# Editing an antibody Fv against a PBP domain-containing protein

The binder covered a stretch of helix and adjoining loops on a PBP domain-containing protein from Oceanospirillales, a surface that mixes charged, polar and aromatic side chains.

Target sequence: MHPIWRSLPLILLLMLLTRSGALYAEQTQIIAHPGVPVSYLSFQQLKAIFTSKQSVWPTGERISLFVLPASHPLQKAFCAEQMRLYCYQLERSWQRLLYSGFGTPPQQVEDERQLVQKVASTPGAIGFARKDYVDTQIKIIRVR

Starting Fv: VH: EVQLVESGGGLIQPGGSLRLSCAASGLTLSDYYMHWVRQAPGKGLEWVSVLVFEAFTLYADSVKGRFTISRNNSKNTLYLQMNSLRAEDTAIYYCARDKDPFFASWGQGTLVTVSS VL: DIQMTQSPSSVSASVGDRVTITCRASQGDDNLLAWYQQKPGKAPQLLIYAVKNLYSGVPPRFSGSGSGTDFTLTITSLQPEDFASYYCQQALSLPNYTFGGGTKVEIK

Predicted complex (target, then binder):
């Protein structure tokens, strides 16, 4: 009796949280592992990193790229806001790397939580998240 | 079944303002890049603006600073606020959904006429 | 600036004819290109995406080809419903989003 009825308030709360989460998804920001040696990137540096044309940080540490599937709304926002590209253009650049044998394509994860977790736990990692995502285990990279 | 229905067009004097609406059904607008594309009478298609996600926007140079694209998620409606209208803004205005990577869904358009 | 040069600007043709429309981009290779059909008084409709892929419901008499900067739309047996305007479109980066000038296919 009581366990079933007590779950109804939690379901309503989850629905409200889901709705609030959608309202928070206004813009993207670039996130990195705290050990990454830079705090800002130029637009051209960001493009070079996310197209895998730049594969190391200034310290020589390898860059580990994490992204979402091209169909994911947050990935689409990243492509447009940060890269000024459609995601299919970015995917084609990565596919050319696979077929040519030059460079390493980014690692794709399924959702934002996994992306943030991978960036937080992987030295040299860079990715993106919603602007309002706050986590002390990640570094925010300013793009100028 | 995706439907996009534009409204708010009409006759306006130069320097005036209009707000166009695009009501959507069969899709959630926030899941897609949403565009405005215009076509002057007897002319070709001209891209105007895009809204991506919640707030990222880009504009054609010819309208930048005068037009603002926006969305109301609860109404599932896209808007184009057009200020400081000029005769060269006379066109049919279409809203279009970008279905990665091209415009798969279009509204029927709404006519804006800017004339003295 | 990305420029899309579409030719011819118009074509007079008869039912059953083969019609070829070309589109040249000022930049790029491996760029994705789309073709749209617009009937008089109607909104444009997506015909071909990513150079050669037919959109859902498009009859097989339409085909697209090309690479680099040169692209072609072909109608292999023109039907009465194919008399329309056709536009190519390419985007290399936002907001560099450009349509071709259009090709009107008219009955002879």
């Amino acid at each position: 009796m009581h366990p079933i009825w007590r779950s109804l308030p939690l379901i309503l709360l989850l629905m409200l949280l889901t709705r609030s989460g959608a309202l928070y998804a206004e813009q993207t920001q670039i996130i990195a592992h705290p050990g990454v040696p830079v705090s800002y990137l130029s637009f051209q540096q960001l493009k070079a990193i996310f197209t895998s044309k730049q594969s190391v940080w200034p310290t020589g540490e390898r860059i580990s790229l994490f992204v979402l599937p091209a169909s994911h709304p947050l990935q689409k926002a990243f492509c447009a806001e940060q890269m000024r590209l459609y995601c299919y253009q970015l995917e084609r650049s990565w596919q050319r790397l696979l077929y040519s044998g030059f460079g390493t394509p980014p690692q794709q994860v399924e959702d934002e939580r996994q992306l943030v977790q991978k960036v937080a736990s992987t030295p040299g990692a860079i990715g993106f998240a919603r602007k309002d995502y706050v986590d002390t285990q990640i570094k925010i990279i300013r793009v100028r | 079944e995706v439907q996009l229905v534009e409204s708010g067009g009409g006759l306006i004097q130069p320097g005036g303002s209009l707000r166009l609406s695009c009501a959507a059904s069969g899709l959630t607008l926030s899941d897609y890049y949403m565009h405005w594309v215009r076509q002057a009478p007897g002319k070709g298609l001209e891209w105007v603006s895009v809204l991506v996600f919640e707030a990222f926007t880009l504009y054609a140079d010819s309208v930048k600073g005068r037009f603002t694209i926006s969305r109301n998620n609860s109404k599932n409606t896209l808007y184009l606020q057009m200020n400081s209208l000029r005769a060269e803004d006379t066109a049919i205005y279409y809203c279009a959904r970008d279905k990665d990577p091209f415009f798969a869904s279009w509204g029927q358009g709404t006519l804006v006429t800017v004339s003295s | 600036d990305i420029q899309m040069t579409q030719s011819p600007s118009s074509v007079s043709a008869s039912v059953g004819d083969r019609v070829t429309i070309t589109c040249r981009a000022s930049q790029g290779d491996d760029n994705l290109l789309a073709w749209y059909q617009q009937k008089p008084g109607k909104a444009p409709q997506l015909l071909i995406y990513a150079v050669k892929n037919l959109y859902s419901g498009v009859p097989p008499r339409f085909s697209g080809s090309g690479s680099g900067t040169d692209f072609t739309l072909t109608i292999t047996s023109l039907q009465p419903e194919d008399f329309a305007s056709y536009y190519c479109q390419q985007a290399l980066s936002l907001p560099n989003y450009t349509f071709g000038g259009g090709t009107k296919v008219e009955i002879k």

All structures and binding effects here were computed rather than measured, and may be mistaken. Residues are numbered sequentially along each chain. Each mutant was compared with the baseline, the best design up to that point. The first baseline was the starting Fv, which could not be placed reliably on the target.

## Mutant 1: VH Tyr33 to Arg, VH Phe53 to Leu

Replacing these aromatics in CDR-H1 and CDR-H2 lowered predicted affinity. One edit added positive charge and the other kept a smaller hydrophobic group, but neither design had dependable contacts to explain the drop.

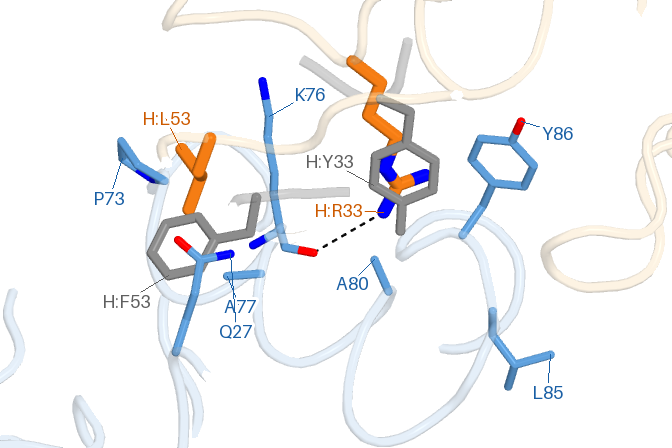
VH Tyr33 to Arg and Phe53 to Leu near target Lys76 and Tyr86, with old side chains gray, new ones orange and target residues blue. Here and below, any dashes link polar atoms that lie close in one sampled model; a bond that most other predictions lack is treated as absent in the text.

## Mutant 2: VH Tyr32 to Arg, VH Pro101 to Arg

With arginines added to CDR-H1 and CDR-H3, the mutant underperformed in silico. Its placement remained uncertain, leaving the cause unknown.

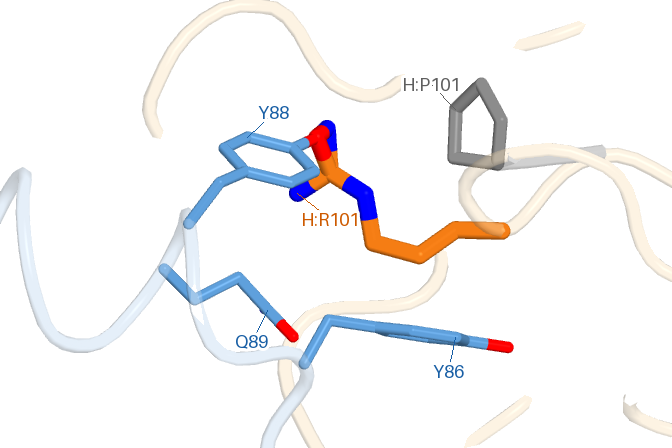
VH Pro101 to Arg, overlaid near target Tyr86, Tyr88 and Gln89.

## Mutant 3: VH Thr57 to Ala, VL Leu32 to Asp

Computed binding went up with this pair, and both edits entered the baseline. The Fv now settled into a defined position. VL Asp32, in CDR-L1, formed a salt bridge with target Arg92, hydrogen-bonded to target Tyr88 and Gln89, and rested against that tyrosine. VH Ala57, in CDR-H2, made no consistent contact. Leucine cannot supply those polar bonds, so the carboxylate was the likelier contributor, though neither edit was tested alone.

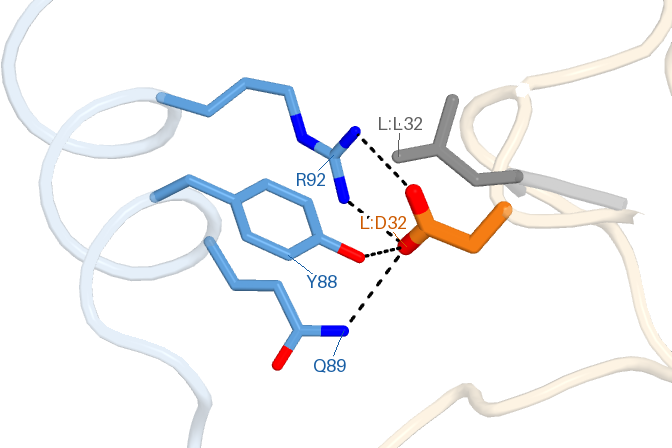
VL Leu32 to Asp, overlaid near target Tyr88, Gln89 and Arg92.

## Mutant 4: VH Glu54 to Lys, VL Asp32 to Glu

This charge reversal and longer acid gave lower predicted affinity. VH Glu54, in CDR-H2, had touched target Gln27, while VL Asp32 had paired with target Arg92. The mutant's contacts were unresolved. An extra methylene may have misaligned the VL carboxylate, or the lysine may have been responsible.

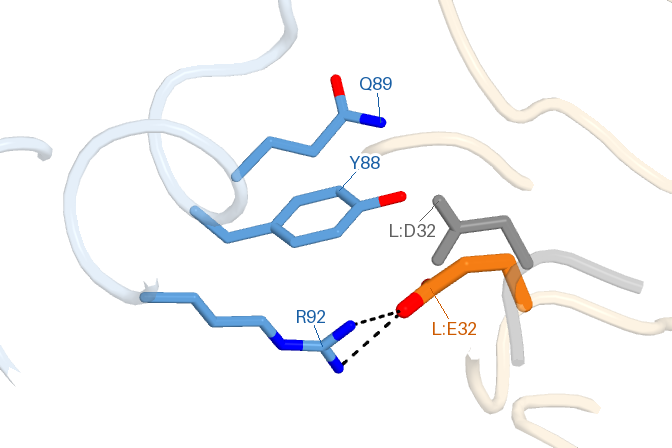
VL Asp32 to Glu beside target Tyr88, Gln89 and Arg92.

## Mutant 5: VH Phe56 to His, VH Tyr59 to Phe

Computed binding fell sharply after these CDR-H2 edits. VH Phe56 had lain against target Ala80, Glu81 and Arg84, whereas VH Tyr59 had no lasting contact. No reliable complex emerged, plausibly because the smaller, more polar histidine covered that patch poorly.

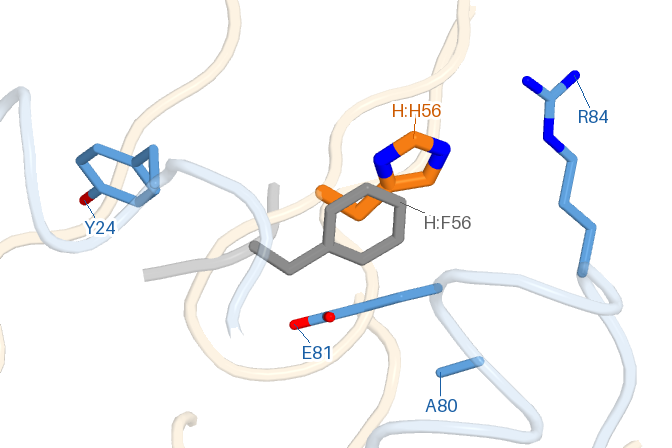
VH Phe56 to His beside target Ala80, Glu81 and Arg84.

## Mutant 6: VH Phe56 to Asn, VH Asp98 to Glu

This combination underperformed badly in silico, and its orientation was uncertain. Asparagine removed the ring over target Ala80, while glutamate lengthened a CDR-H3 side chain that had hydrogen-bonded to target Tyr86. Either could have disturbed the fit.

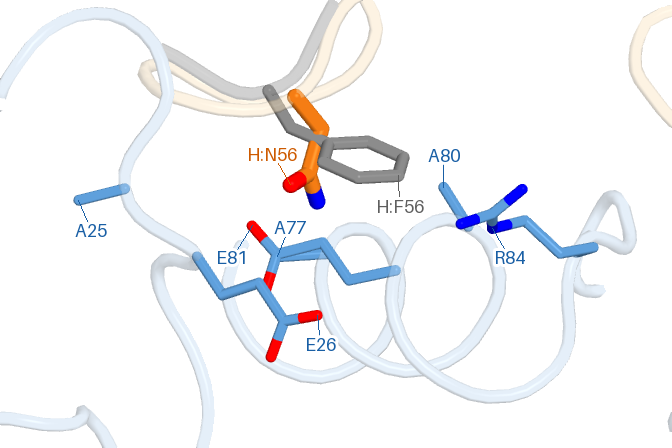
VH Phe56 to Asn, overlaid near target Ala80, Glu81 and Arg84.

## Mutant 7: VH Tyr33 to Pro, VH Phe53 to Met

Predicted affinity was far lower without these aromatics. VH Tyr33 had hydrogen-bonded to the backbone of target Lys76 and leaned on target Tyr86, and VH Phe53 had touched target Lys76 and Ala77. The new contacts could not be assigned, but proline lacks both the aromatic ring and the hydroxyl, and may also have bent the loop.

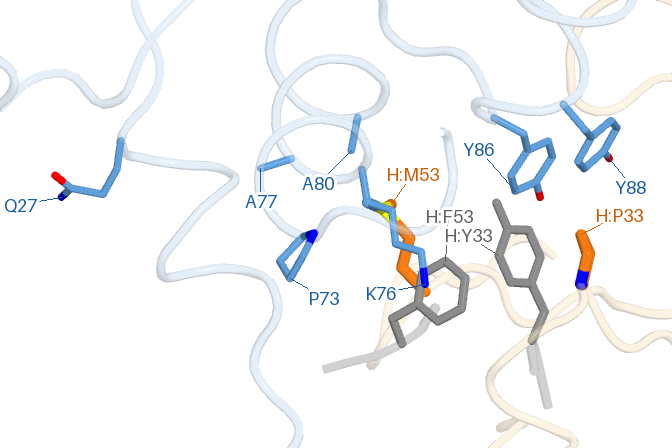
VH Tyr33 to Pro and Phe53 to Met near target Lys76, Ala77 and Tyr86.

## Mutant 8: VH Tyr33 to His

Histidine alone sent computed binding steeply down and left the complex poorly defined. Although aromatic, it is shorter than tyrosine and probably could not span the gap between target Tyr86 and the Lys76 backbone.

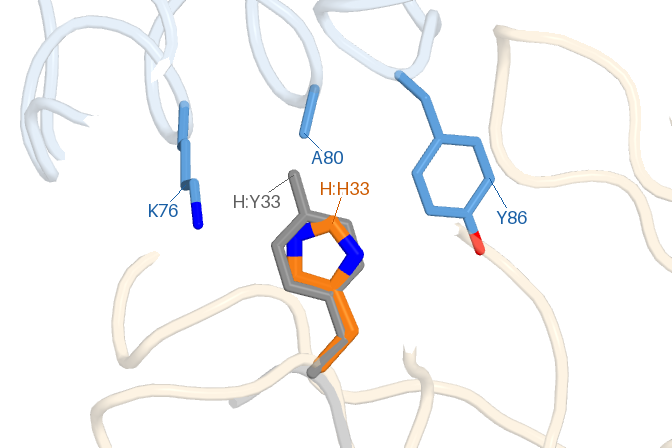
VH Tyr33 to His, overlaid near target Lys76, Ala80 and Tyr86.

## Mutant 9: VH Asp100 to Val, VL Asp32 to Trp

Trading both acids for hydrophobic residues gave much lower predicted affinity, with no trustworthy placement. VH Asp100, in CDR-H3, had rested against target Tyr86. Tryptophan could not keep the VL salt bridge to target Arg92 and may have crowded target Tyr88, though the valine's share is unknown.

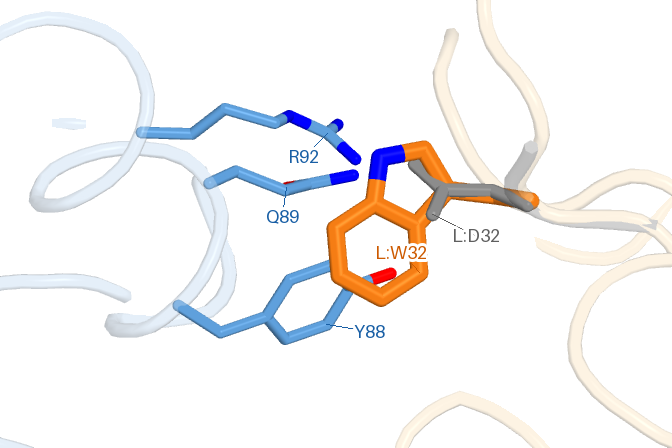
VL Asp32 to Trp, overlaid near target Tyr88, Gln89 and Arg92.

## Mutant 10: VH Pro101 to Gly, VL Leu92 to Glu

These CDR-H3 and CDR-L3 edits underperformed by a wide margin in silico. VH Pro101 had nestled against target Tyr86 and Tyr88, and the VL Leu92 backbone had hydrogen-bonded to target Gln89. The new arrangement was unclear. Glycine removes the proline ring and loosens the backbone, which may have cost the fit against the tyrosines.

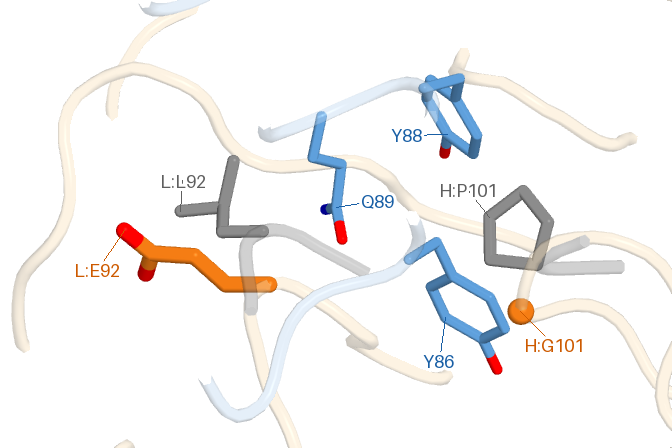
VH Pro101 to Gly and VL Leu92 to Glu near target Tyr86, Tyr88 and Gln89.

## Mutant 11: VH Asp98 to Met, VL Leu92 to Arg

Computed binding dropped heavily with this pair, and the Fv lost its defined position. Methionine was a poor substitute for the carboxylate bonded to target Tyr86. Arginine could in principle keep the backbone bond to target Gln89, so any harm from it may have come through charge or loop shape.

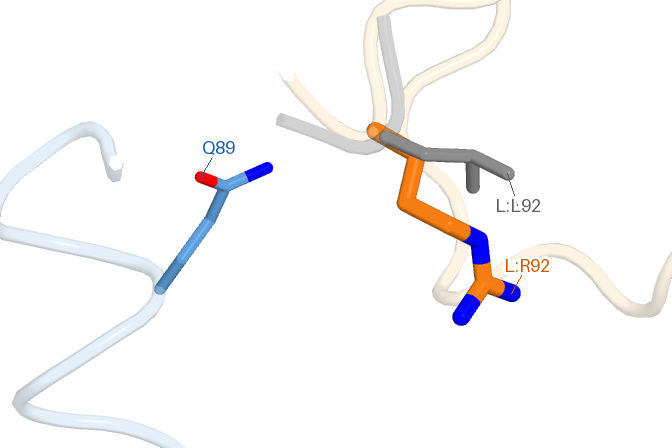
VL Leu92 to Arg, overlaid near target Gln89.

## Mutant 12: VH Asp98 to Leu, VL Ala91 to Asp

Removing an acid from CDR-H3 and adding one to CDR-L3 lowered predicted affinity. Leucine could not reproduce the side-chain hydrogen bond to target Tyr86. VL Ala91 had bonded to target Gln89 through its backbone, where a larger, charged residue may have fitted poorly. No dependable structure distinguished these explanations.

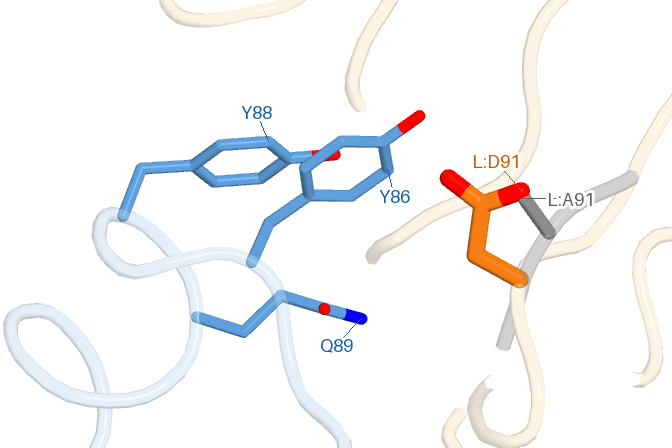
VL Ala91 to Asp beside target Tyr86, Tyr88 and Gln89.

## Mutant 13: VH Phe56 to Met, VL Leu92 to Met

The double methionine mutant greatly underperformed in silico and could not be positioned with confidence. Both sites stayed hydrophobic, suggesting that shape mattered, perhaps the flat ring over target Ala80, Glu81 and Arg84. VH Phe56 was never edited alone, however.

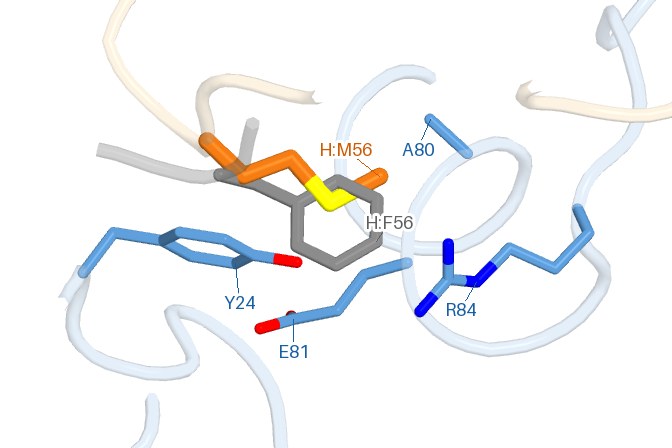
VH Phe56 to Met beside target Ala80, Glu81 and Arg84.

## Mutant 14: VH Phe53 to Pro

Predicted affinity was much lower with this single proline. The phenyl ring that had met target Lys76 and Ala77 was gone, and no clear interface remained. Lost packing or a constrained CDR-H2 backbone could explain the fall.

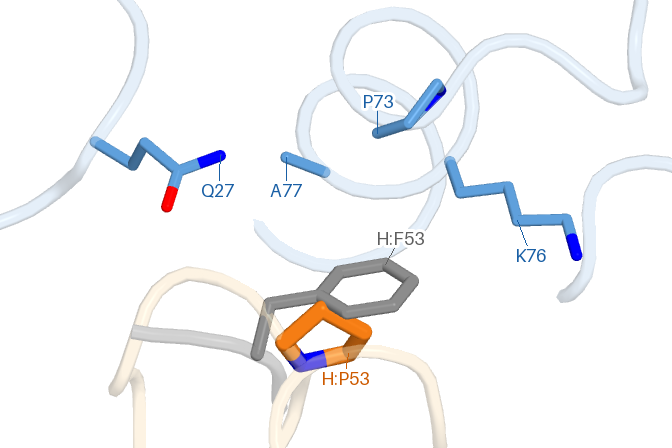
VH Phe53 to Pro, overlaid near target Lys76 and Ala77.

## Mutant 15: VH Glu54 to Ser

The serine mutant outperformed the baseline in silico and replaced it. Where glutamate had touched target Gln27, serine hydrogen-bonded to target Glu81. A small neutral donor probably suited this acidic neighbor better than another negative charge. Elsewhere, VL Leu94 gained contact with target Leu85, and VH Phe53 lost touch with target Ala77.

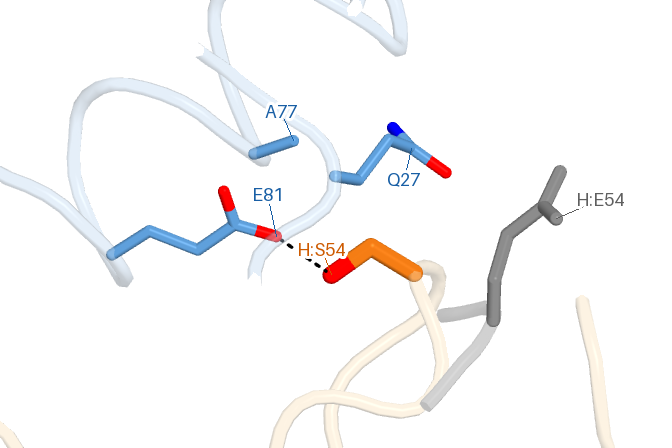
VH Glu54 to Ser beside target Gln27, Ala77 and Glu81.

## Mutant 16: VH Phe53 to Pro, VH Asp100 to Glu

Together these edits raised computed binding, and both were kept. VH Phe53 had touched target Lys76, but proline found no stable partner. VH Glu100 stayed against target Tyr86 without the aspartate's contact to target Tyr88. These contacts do not explain the gain. Since the same proline had been costly alone, its effect apparently depended on context, perhaps the adjacent VH Ser54 or the accompanying glutamate.

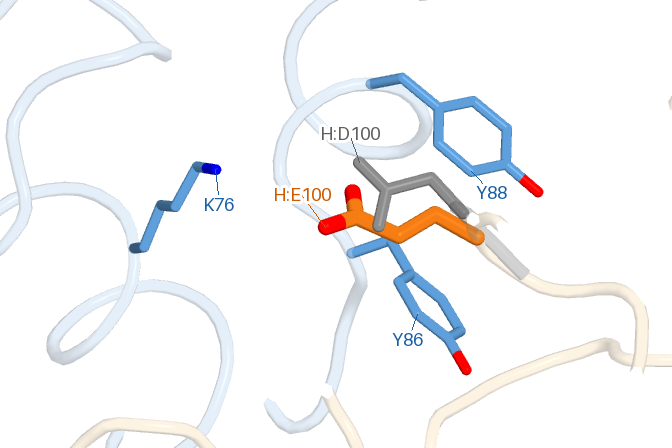
VH Asp100 to Glu beside target Lys76, Tyr86 and Tyr88.

## The final design and what the target favors

Mutant 16 was the best overall, with far higher predicted affinity than the start. It carried VH Phe53 to Pro, Glu54 to Ser, Thr57 to Ala and Asp100 to Glu, plus VL Leu32 to Asp.

Final Fv: VH: EVQLVESGGGLIQPGGSLRLSCAASGLTLSDYYMHWVRQAPGKGLEWVSVLVPSAFALYADSVKGRFTISRNNSKNTLYLQMNSLRAEDTAIYYCARDKEPFFASWGQGTLVTVSS VL: DIQMTQSPSSVSASVGDRVTITCRASQGDDNDLAWYQQKPGKAPQLLIYAVKNLYSGVPPRFSGSGSGTDFTLTITSLQPEDFASYYCQQALSLPNYTFGGGTKVEIK

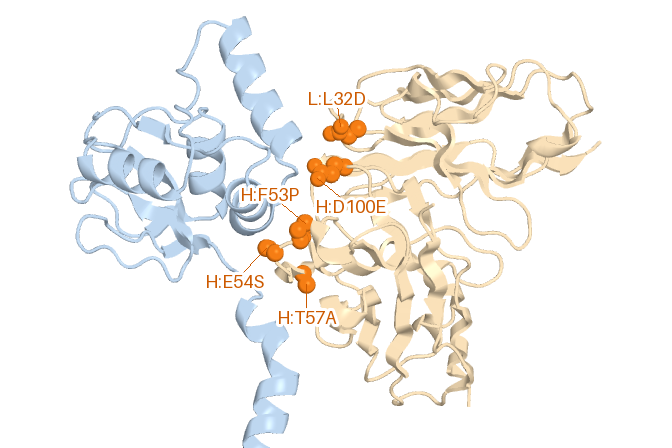
The final complex, with the target pale blue, the binder pale orange and side chains differing from the start as orange spheres.

The predictions favor acids facing the target's helical arginines: VL Asp32 at Arg92, within reach of Tyr88 and Gln89, and VL Asp30 at Arg92 and Arg96. They also favor enclosing target Tyr86, with hydrogen bonds from VH Asp98 and VL Tyr97 and packing from VH Tyr33, Glu100 and Pro101.

Around target Ala80, Glu81 and Arg84, the preferred cover is the VH Phe56 ring, supported by hydrophobic VH Val52, VH Leu58 and VL Leu94, with a small hydrogen-bond donor at VH 54. The backbones of VL Ala91 and Leu92 hold target Gln89.

The clearest change to avoid is shortening VH Tyr33. Paired edits also argue against replacing VH Phe56, Asp98 or Pro101, enlarging VL Asp32, or altering VL Ala91 or Leu92. Proline at VH 53 was favored only alongside VH Ser54 and Glu100.